Designing a nanobody against the exodeoxyribonuclease 7 small subunit

The site on this bacterial protein, the small subunit of exodeoxyribonuclease 7, is largely helical, with acids and lysines crowded around a few hydrophobic side chains. A binder must cover the nonpolar surface while accommodating charges of both signs. Every structure and binding outcome here is computed, with nothing measured.

Target sequence: MKFEDGLKKLENIVKTLDDGKIPLDEALNLFKEGLALTKELSKRLDEIEKKVEILIKKEDDVIEKKPFLQEE

Starting nanobody sequence: QVQLQESGGGLVQAGGSLRLSCAASGRTSSAFGMGWFRQAPGKEREFVATIYLITGTTYYTDSVKGRFTISRDNAKNTVYLQMNSLKPDDTAVYYCAASLNPTSLRRQRESDIYWGQGTQVTVSS

The two are predicted to dock like this:
Amino acid sequence: MKFEDGLKKLENIVKTLDDGKIPLDEALNLFKEGLALTKELSKRLDEIEKKVEILIKKEDDVIEKKPFLQEE
Amino acid sequence: QVQLQESGGGLVQAGGSLRLSCAASGRTSSAFGMGWFRQAPGKEREFVATIYLITGTTYYTDSVKGRFTISRDNAKNTVYLQMNSLKPDDTAVYYCAASLNPTSLRRQRESDIYWGQGTQVTVSS
Repeated sequence: MKFEDGLKKLENIVKTLDDGKIPLDEALNLFKEGLALTKELSKRLDEIEKKVEILIKKEDDVIEKKPFLQEE
Repeated sequence: QVQLQESGGGLVQAGGSLRLSCAASGRTSSAFGMGWFRQAPGKEREFVATIYLITGTTYYTDSVKGRFTISRDNAKNTVYLQMNSLKPDDTAVYYCAASLNPTSLRRQRESDIYWGQGTQVTVSS
């Protein structure tokens, strides 16, 4: 599931709960849906963070090689 | 935006079993719930079962509890209805249903639901 699609679904769940016009048993089930979706989205953020860390390491390697070899 | 394709209907004797399938395509990632409704001749379409697609929580109408089981295969975007101990009163066209609204299918207006074309289930005595 794309992160943006998941976030939209979570927004819809929160909006529906906030309206306060659904039976308690349905509200409990919808809250469980929201918690499960939150866990999935958090996992996706961790994956994105790992990709960013890899890109930072590659940039650091390039920067260290470039200035020392090229300016002289 | 969501297309639904039912299969598995047919003729069966009372006490028998059938398994219905519903494959979803299109914008399936936006769906919150899927389920089954049925319509007997001369009657209004009625709720049978629903499943919440994120948690797998299920609900059934009272007349099918203990006999019918709804399940899902999210990898195939498919839901199933296993119907056991079938009775003549179960005779109907069974419709797959899906919703992009977070509320339960059993509480939504028919105009807010995506419908399949229906599959006939006939239970003879």

Residues are numbered sequentially along each chain, without an antibody numbering scheme. Mutations are always in the binder, and each variant is built from and compared with the current lead, initially the starting nanobody.

Problem 1. Tyr52 in CDR2 rests against target Asn29 and Glu33. Were the binder to carry Tyr52Arg, how would it fare? Solution. Likely better, and this variant becomes the current lead. Arginine keeps the contact with Glu33 and adds a salt bridge to it. That charge pairing probably outweighs the contacts lost by binder residues 52, 54 and 55 with target Asn29, Lys32, Ala36 and Leu37.

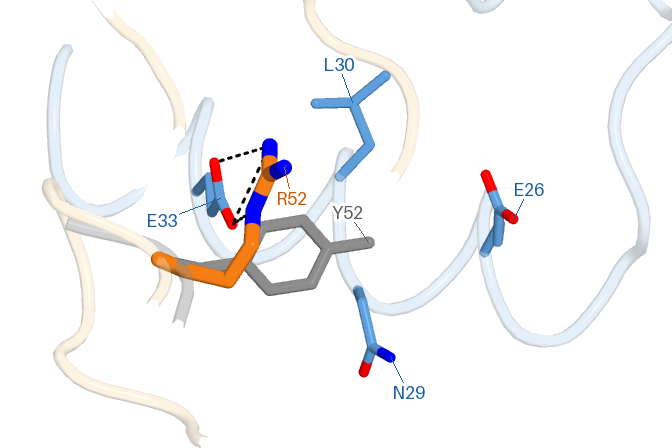
Tyr52Arg is shown with target Glu26, Asn29, Leu30 and Glu33, with the old side chain gray, the new one orange and target residues blue. Here and below, any dashes link polar atoms that lie close in one sampled model; some don't hold up in repeat predictions, and the text doesn't count them.

Problem 2. Gly33 in CDR1 has no consistent target contact, and Leu100 in CDR3 only grazes target Asn12. Does the Gly33Ala, Leu100Thr variant gain or lose affinity? Solution. It is predicted to gain, and both mutations join the current lead. The contacts are unchanged and offer no explanation. Better support for the loops is possible, but neither mutation can be credited alone.

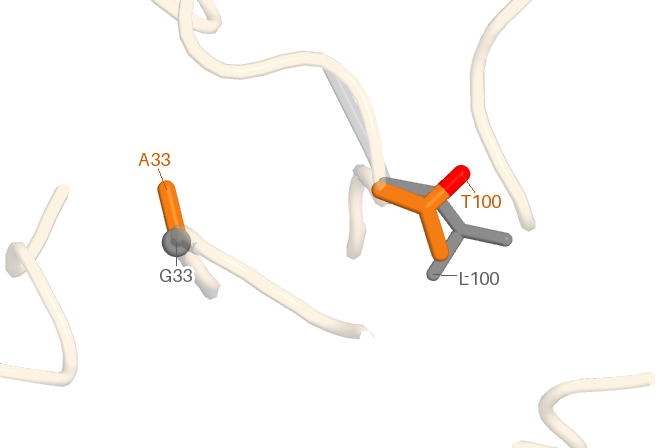
Gly33Ala and Leu100Thr are shown, with no target residue near enough to draw.

Problem 3. Thr55 in CDR2 lies against target Glu33. Should Thr55Ile go into an affinity-maturation round? Solution. It is optional, since predicted binding is about the same, and the current lead stands. Isoleucine touches target Asn29, Lys32 and Glu33, while binder Ser104 settles against Glu26. Extra hydrocarbon apparently earns little on this polar patch.

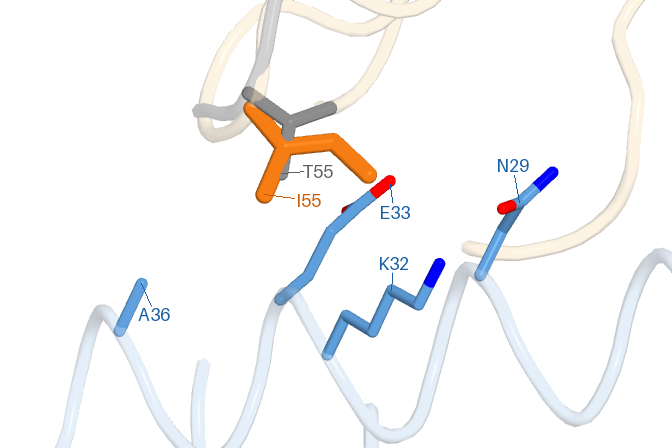
Thr55Ile is shown with target Asn29, Lys32, Glu33 and Ala36.

Problem 4. Phe32 in CDR1 sits against target Lys9, Asn12 and Ile13, while Thr103 in CDR3 brushes Thr16, Ile22 and Glu26. Do Phe32Val and Thr103Leu together favor binding or disfavor it? Solution. They strongly disfavor it in the prediction and are dropped. No reliable bound arrangement emerges. Losing the aromatic ring is a plausible cause, although this pair cannot separate the two effects.

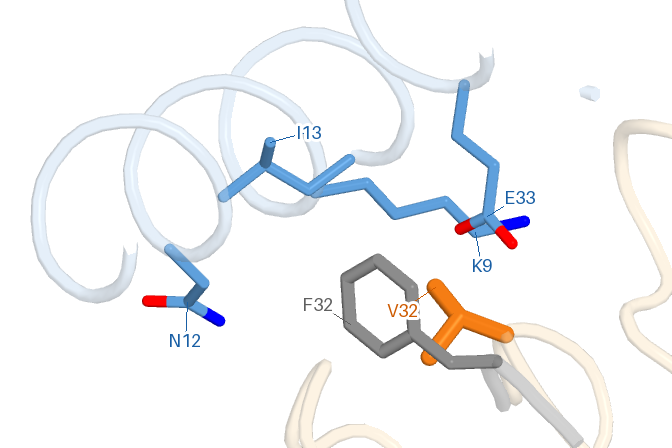
Phe32Val is shown with target Lys9, Asn12, Ile13 and Glu33.

Problem 5. Next to the lightly engaged Thr103, Ser104 makes a backbone hydrogen bond with target Glu26. How would a binder carrying Thr103Lys and Ser104Lys compare with the current lead? Solution. Likely far worse, so neither is kept. Lys103 rests on target Thr16 and Ile22, and Lys104 lies against Glu26 with the hydrogen bond intact. Neither forms a salt bridge, so the loop may be paying to confine two charges without pairing them.

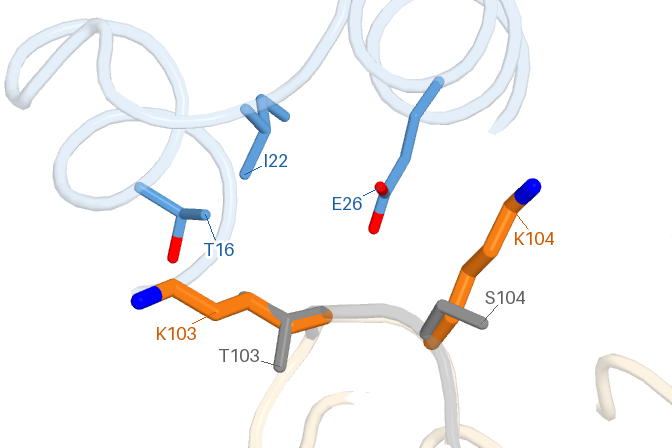
Thr103Lys and Ser104Lys are shown with target Thr16, Ile22 and Glu26.

Problem 6. Phe32 covers target Lys9, Asn12 and Ile13, and Pro102 in CDR3 meets Asn12, Thr16 and Leu30. Is affinity gained or lost with Phe32Gln and Pro102Asn? Solution. A large loss is predicted, and the current lead stays. The variant cannot be placed on the target with confidence. Two nonpolar rings have become flexible amides, which probably suit Ile13 and Leu30 poorly, though their separate costs are unknown.

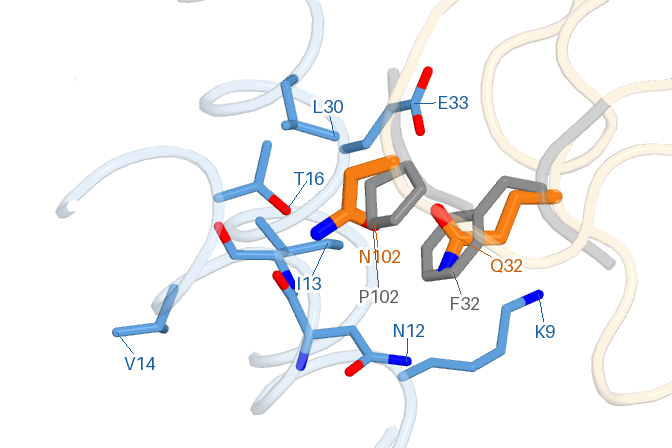
Phe32Gln and Pro102Asn are overlaid on the earlier design's pose, with target residues including Lys9, Asn12, Ile13, Thr16 and Leu30.

Problem 7. Ser29 in CDR1 hydrogen-bonds to target Asp5 and, through its backbone, to Lys9. Does Ser29Gln belong in a maturation round? Solution. It is optional, as modelled binding seems unaffected, and it is not carried forward. Glutamine leans on Asp5 in place of the hydrogen bond and keeps the backbone link to Lys9. The serine hydroxyl therefore looks dispensable.

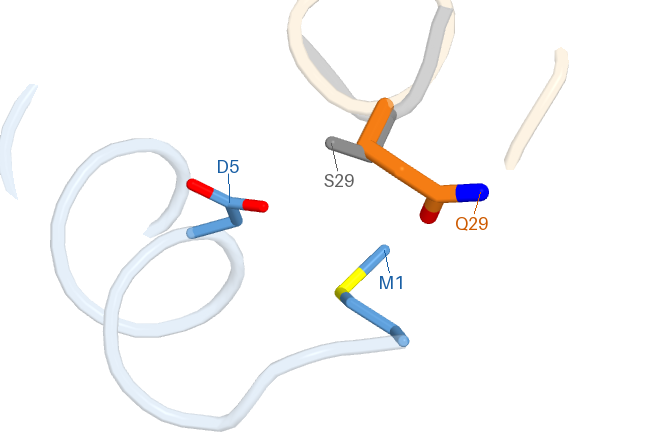
Ser29Gln is shown with target Met1 and Asp5.

Problem 8. Thr103 makes only glancing contact with target Thr16, Ile22 and Glu26. Does Thr103Pro help or hinder binding? Solution. It is predicted to hinder it and is set aside. Proline lies against Thr16, but it also removes a backbone NH and restricts the chain directly after binder Pro102. The loop may then struggle to hold its binding shape.

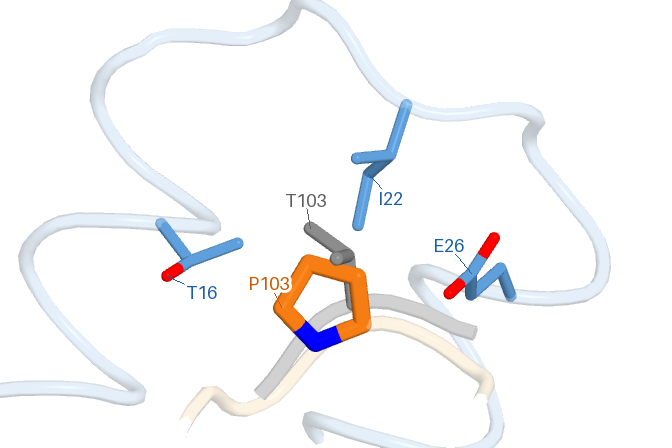
Thr103Pro is shown with target Thr16, Ile22 and Glu26.

Problem 9. In CDR1, Ser29 and Ala31 both make backbone hydrogen bonds with target Lys9, and Ser29 also bonds to Asp5. How would the binder fare with Ser29Phe and Ala31Pro? Solution. Likely far worse than the current lead, which is retained. No dependable complex is found. Proline could distort the backbone that holds Lys9, or phenylalanine could suit the charged surroundings poorly; the pair leaves this open.

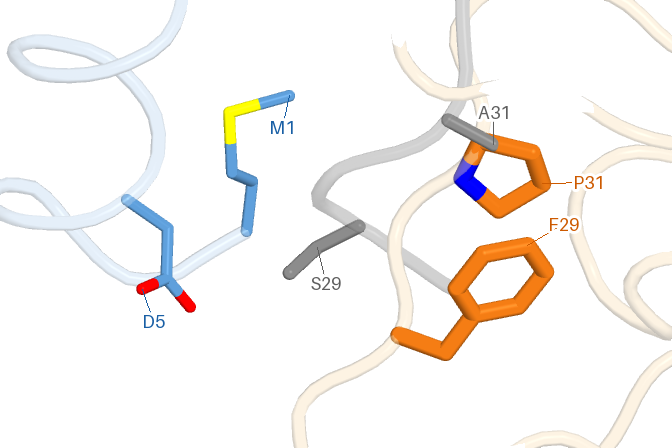
Ser29Phe and Ala31Pro are overlaid on the earlier design's pose, with target Met1 and Asp5.

Problem 10. Ser29 bonds to target Asp5 and Lys9, while its neighbor Ser30 hardly reaches Lys9. Does the Ser29Glu, Ser30Asp variant gain or lose affinity? Solution. It gains predicted affinity and becomes the current lead. Asp30 forms a salt bridge with target Lys8, and Glu29 rests on Asp5 while keeping the backbone bond to Lys9. Both acids sit near the like-charged Asp5, but attraction to the lysines seems to prevail. Neither mutation is tested alone.

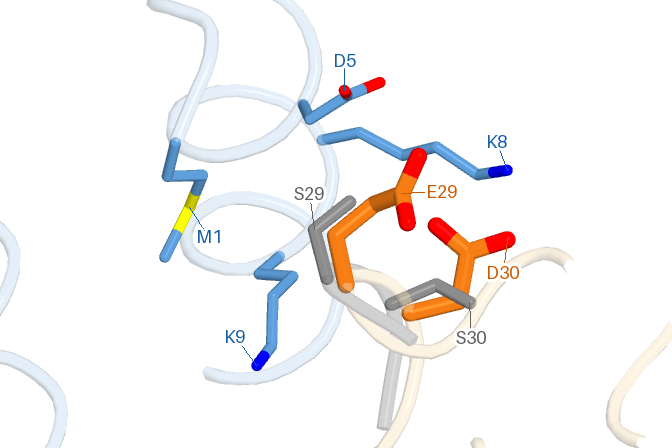
Ser29Glu and Ser30Asp are shown with target Met1, Asp5, Lys8 and Lys9.

Problem 11. In CDR3, Thr103 skims target Thr16, Ile22 and Glu26, and Arg107 forms a salt bridge with Glu26. Should Thr103Tyr and Arg107Gly go forward together? Solution. No; they are predicted to undermine binding severely. Tyrosine spreads over target Ile22, Pro23 and Glu26, whereas glycine makes no lasting contact. Binder Arg106 takes over the salt bridge, but Ser104 loses its backbone bond to Glu26. This suggests a rearranged loop, which either mutation could cause.

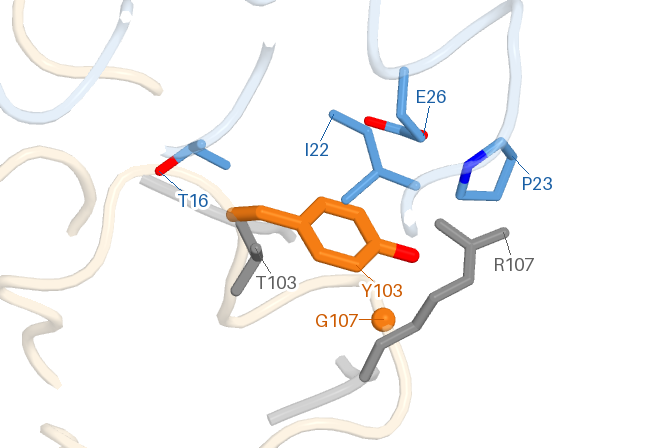
Thr103Tyr and Arg107Gly are shown with target Thr16, Ile22, Pro23 and Glu26.

Problem 12. Phe32 still lies across target Lys9, Asn12 and Ile13. Does Phe32Val on its own favor binding or disfavor it? Solution. It heavily disfavors computed binding and is rejected. The complex again has no trustworthy arrangement, so this mutation suffices for a loss like that in Problem 4. Valine is hydrophobic but probably too short to span the surface beneath the ring.

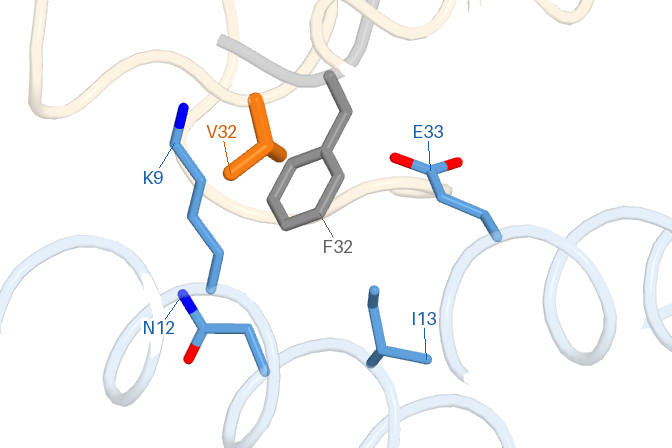
Phe32Val is shown beside target Lys9, Asn12, Ile13 and Glu33.

Problem 13. Arg52 pairs with target Glu33, and Pro102 nestles against Asn12, Thr16 and Leu30. Were the binder to carry Arg52His and Pro102Glu, how would it fare? Solution. Likely far worse, with no convincing placement on the target, so the current lead holds. Histidine, shorter and mostly neutral, is a poor substitute in a salt bridge, and glutamate would bring a charge toward Leu30. Either or both could be responsible.

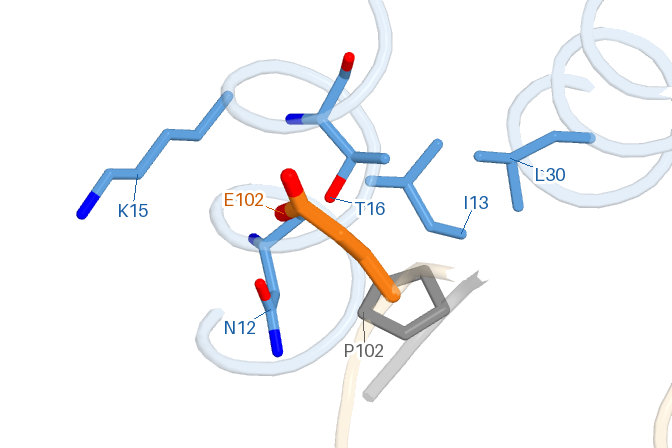
Pro102Glu is overlaid on the earlier design's pose, with target Asn12, Ile13, Lys15, Thr16 and Leu30.

Problem 14. Glu29 touches target Asp5 and bonds through its backbone to Lys9, while Arg52 bridges to Glu33. Do the reversions Glu29Ser and Arg52Tyr raise or lower affinity? Solution. They lower predicted affinity sharply and are not adopted. Ser29 keeps the Lys9 bond, Tyr52 returns to target Asn29 and Glu33, and binder Ile54 gains a backbone bond to Glu33 and contacts with Ala36 and Leu37. These apparently cannot replace the salt bridge, in keeping with Problem 1, although losing Glu29 may contribute.

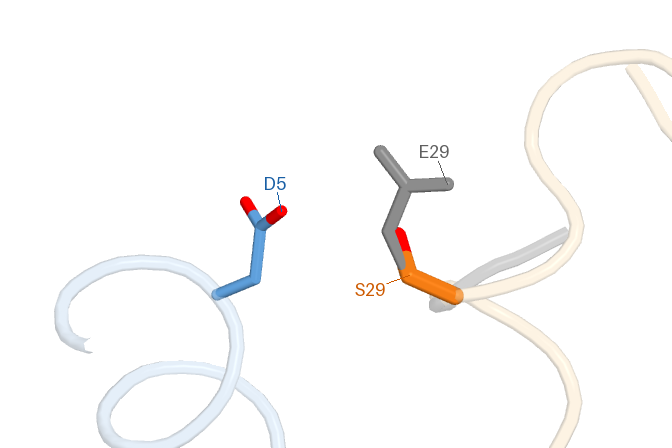
Glu29Ser is shown with target Asp5.

Problem 15. The ring of Phe32 contacts target Lys9, Asn12 and Ile13. Is Phe32Leu worth including in a maturation round? Solution. No; expected binding falls steeply, and the binding mode becomes uncertain. Leucine is larger than valine and still does not substitute, which suggests that this spot needs the breadth and flatness of a ring as well as hydrophobicity.

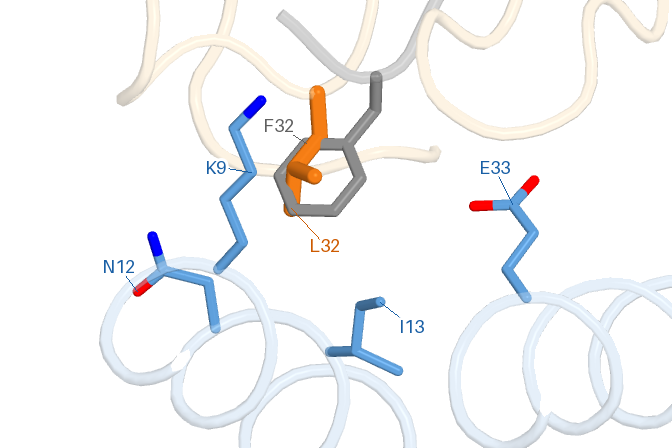
Phe32Leu is shown with target Lys9, Asn12, Ile13 and Glu33.

Problem 16. Arg27 in CDR1 forms a salt bridge with target Asp5 but also lies near the like-charged Lys8. Does Arg27Asn favor binding or disfavor it? Solution. It disfavors modelled binding, so arginine stays. Asparagine makes no persistent target contact. The bridge to Asp5 is apparently worth more than relief from repulsion by Lys8.

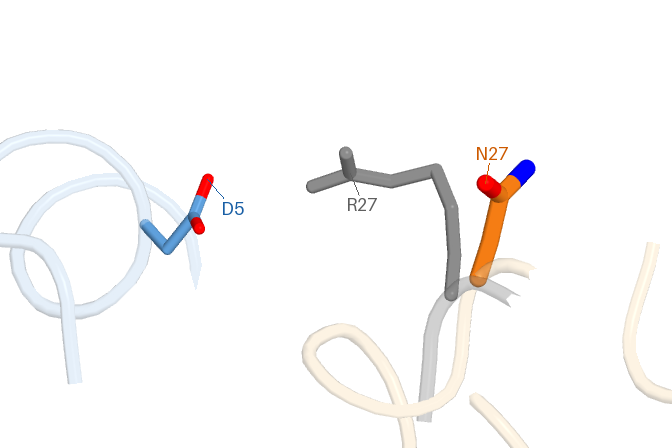
Arg27Asn is shown with target Asp5.

Problem 17. Phe32 rests on target Lys9, Asn12 and Ile13, and Ile54 in CDR2 touches Glu33. How would Phe32Ser with Ile54Leu compare with the current lead? Solution. Likely far worse, and the pair is discarded. No well-defined complex results. Given the single mutations at position 32, loss of the ring is the probable cause, while the effect of Ile54Leu remains unknown.

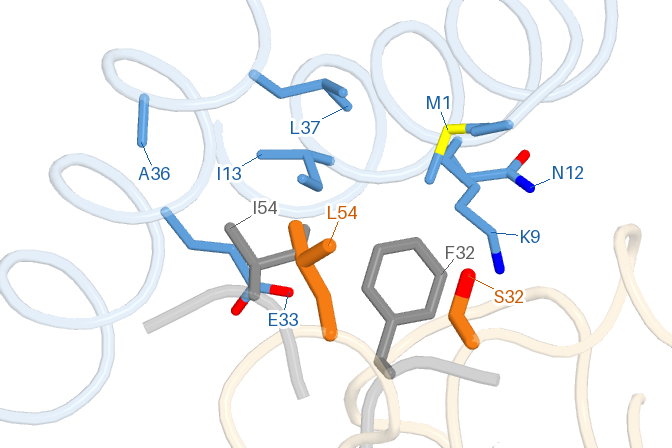
Phe32Ser and Ile54Leu are shown with target residues including Lys9, Asn12, Ile13, Glu33, Ala36 and Leu37.

The best design overall is the variant from Problem 10, carrying Ser29Glu, Ser30Asp, Gly33Ala, Tyr52Arg and Leu100Thr. It is predicted to bind far better than the starting nanobody, with moderate confidence in the modelled interface.

Final sequence: QVQLQESGGGLVQAGGSLRLSCAASGRTEDAFAMGWFRQAPGKEREFVATIRLITGTTYYTDSVKGRFTISRDNAKNTVYLQMNSLKPDDTAVYYCAASTNPTSLRRQRESDIYWGQGTQVTVSS

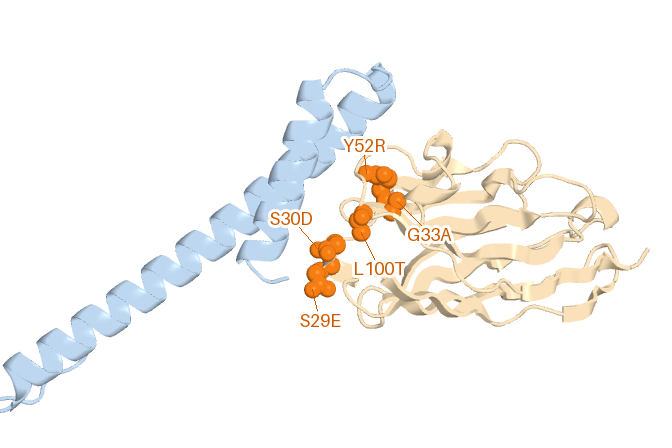
The whole final complex is shown with the target pale blue, the binder pale orange and side chains that differ from the start as orange spheres.

For this target, the predictions favor a nonpolar center surrounded by matched charges. Binder Phe32 covers target Lys9, Asn12 and Ile13, and Pro102 covers Asn12, Thr16 and Leu30, though the proline is only ever changed alongside another residue. Around them, arginines at binder positions 27 and 52 pair with target Asp5 and Glu33, and Arg107 pairs with Glu26, its value less clearly isolated. The acidic pair at binder positions 29 and 30 is favored near target Lys8 and Lys9, as is Ala33 together with Thr100.

Hydrogen bonds complete the modelled interface, from the backbone at binder positions 29 and 31 to target Lys9, from the Ser104 backbone to Glu26, and from Tyr59 to Asn29. The predictions argue against smaller side chains at binder position 32, removal of the salt-bridging arginines, proline at 103 and paired lysines at 103 and 104. Added contact alone, as with isoleucine at 55, brings no expected gain.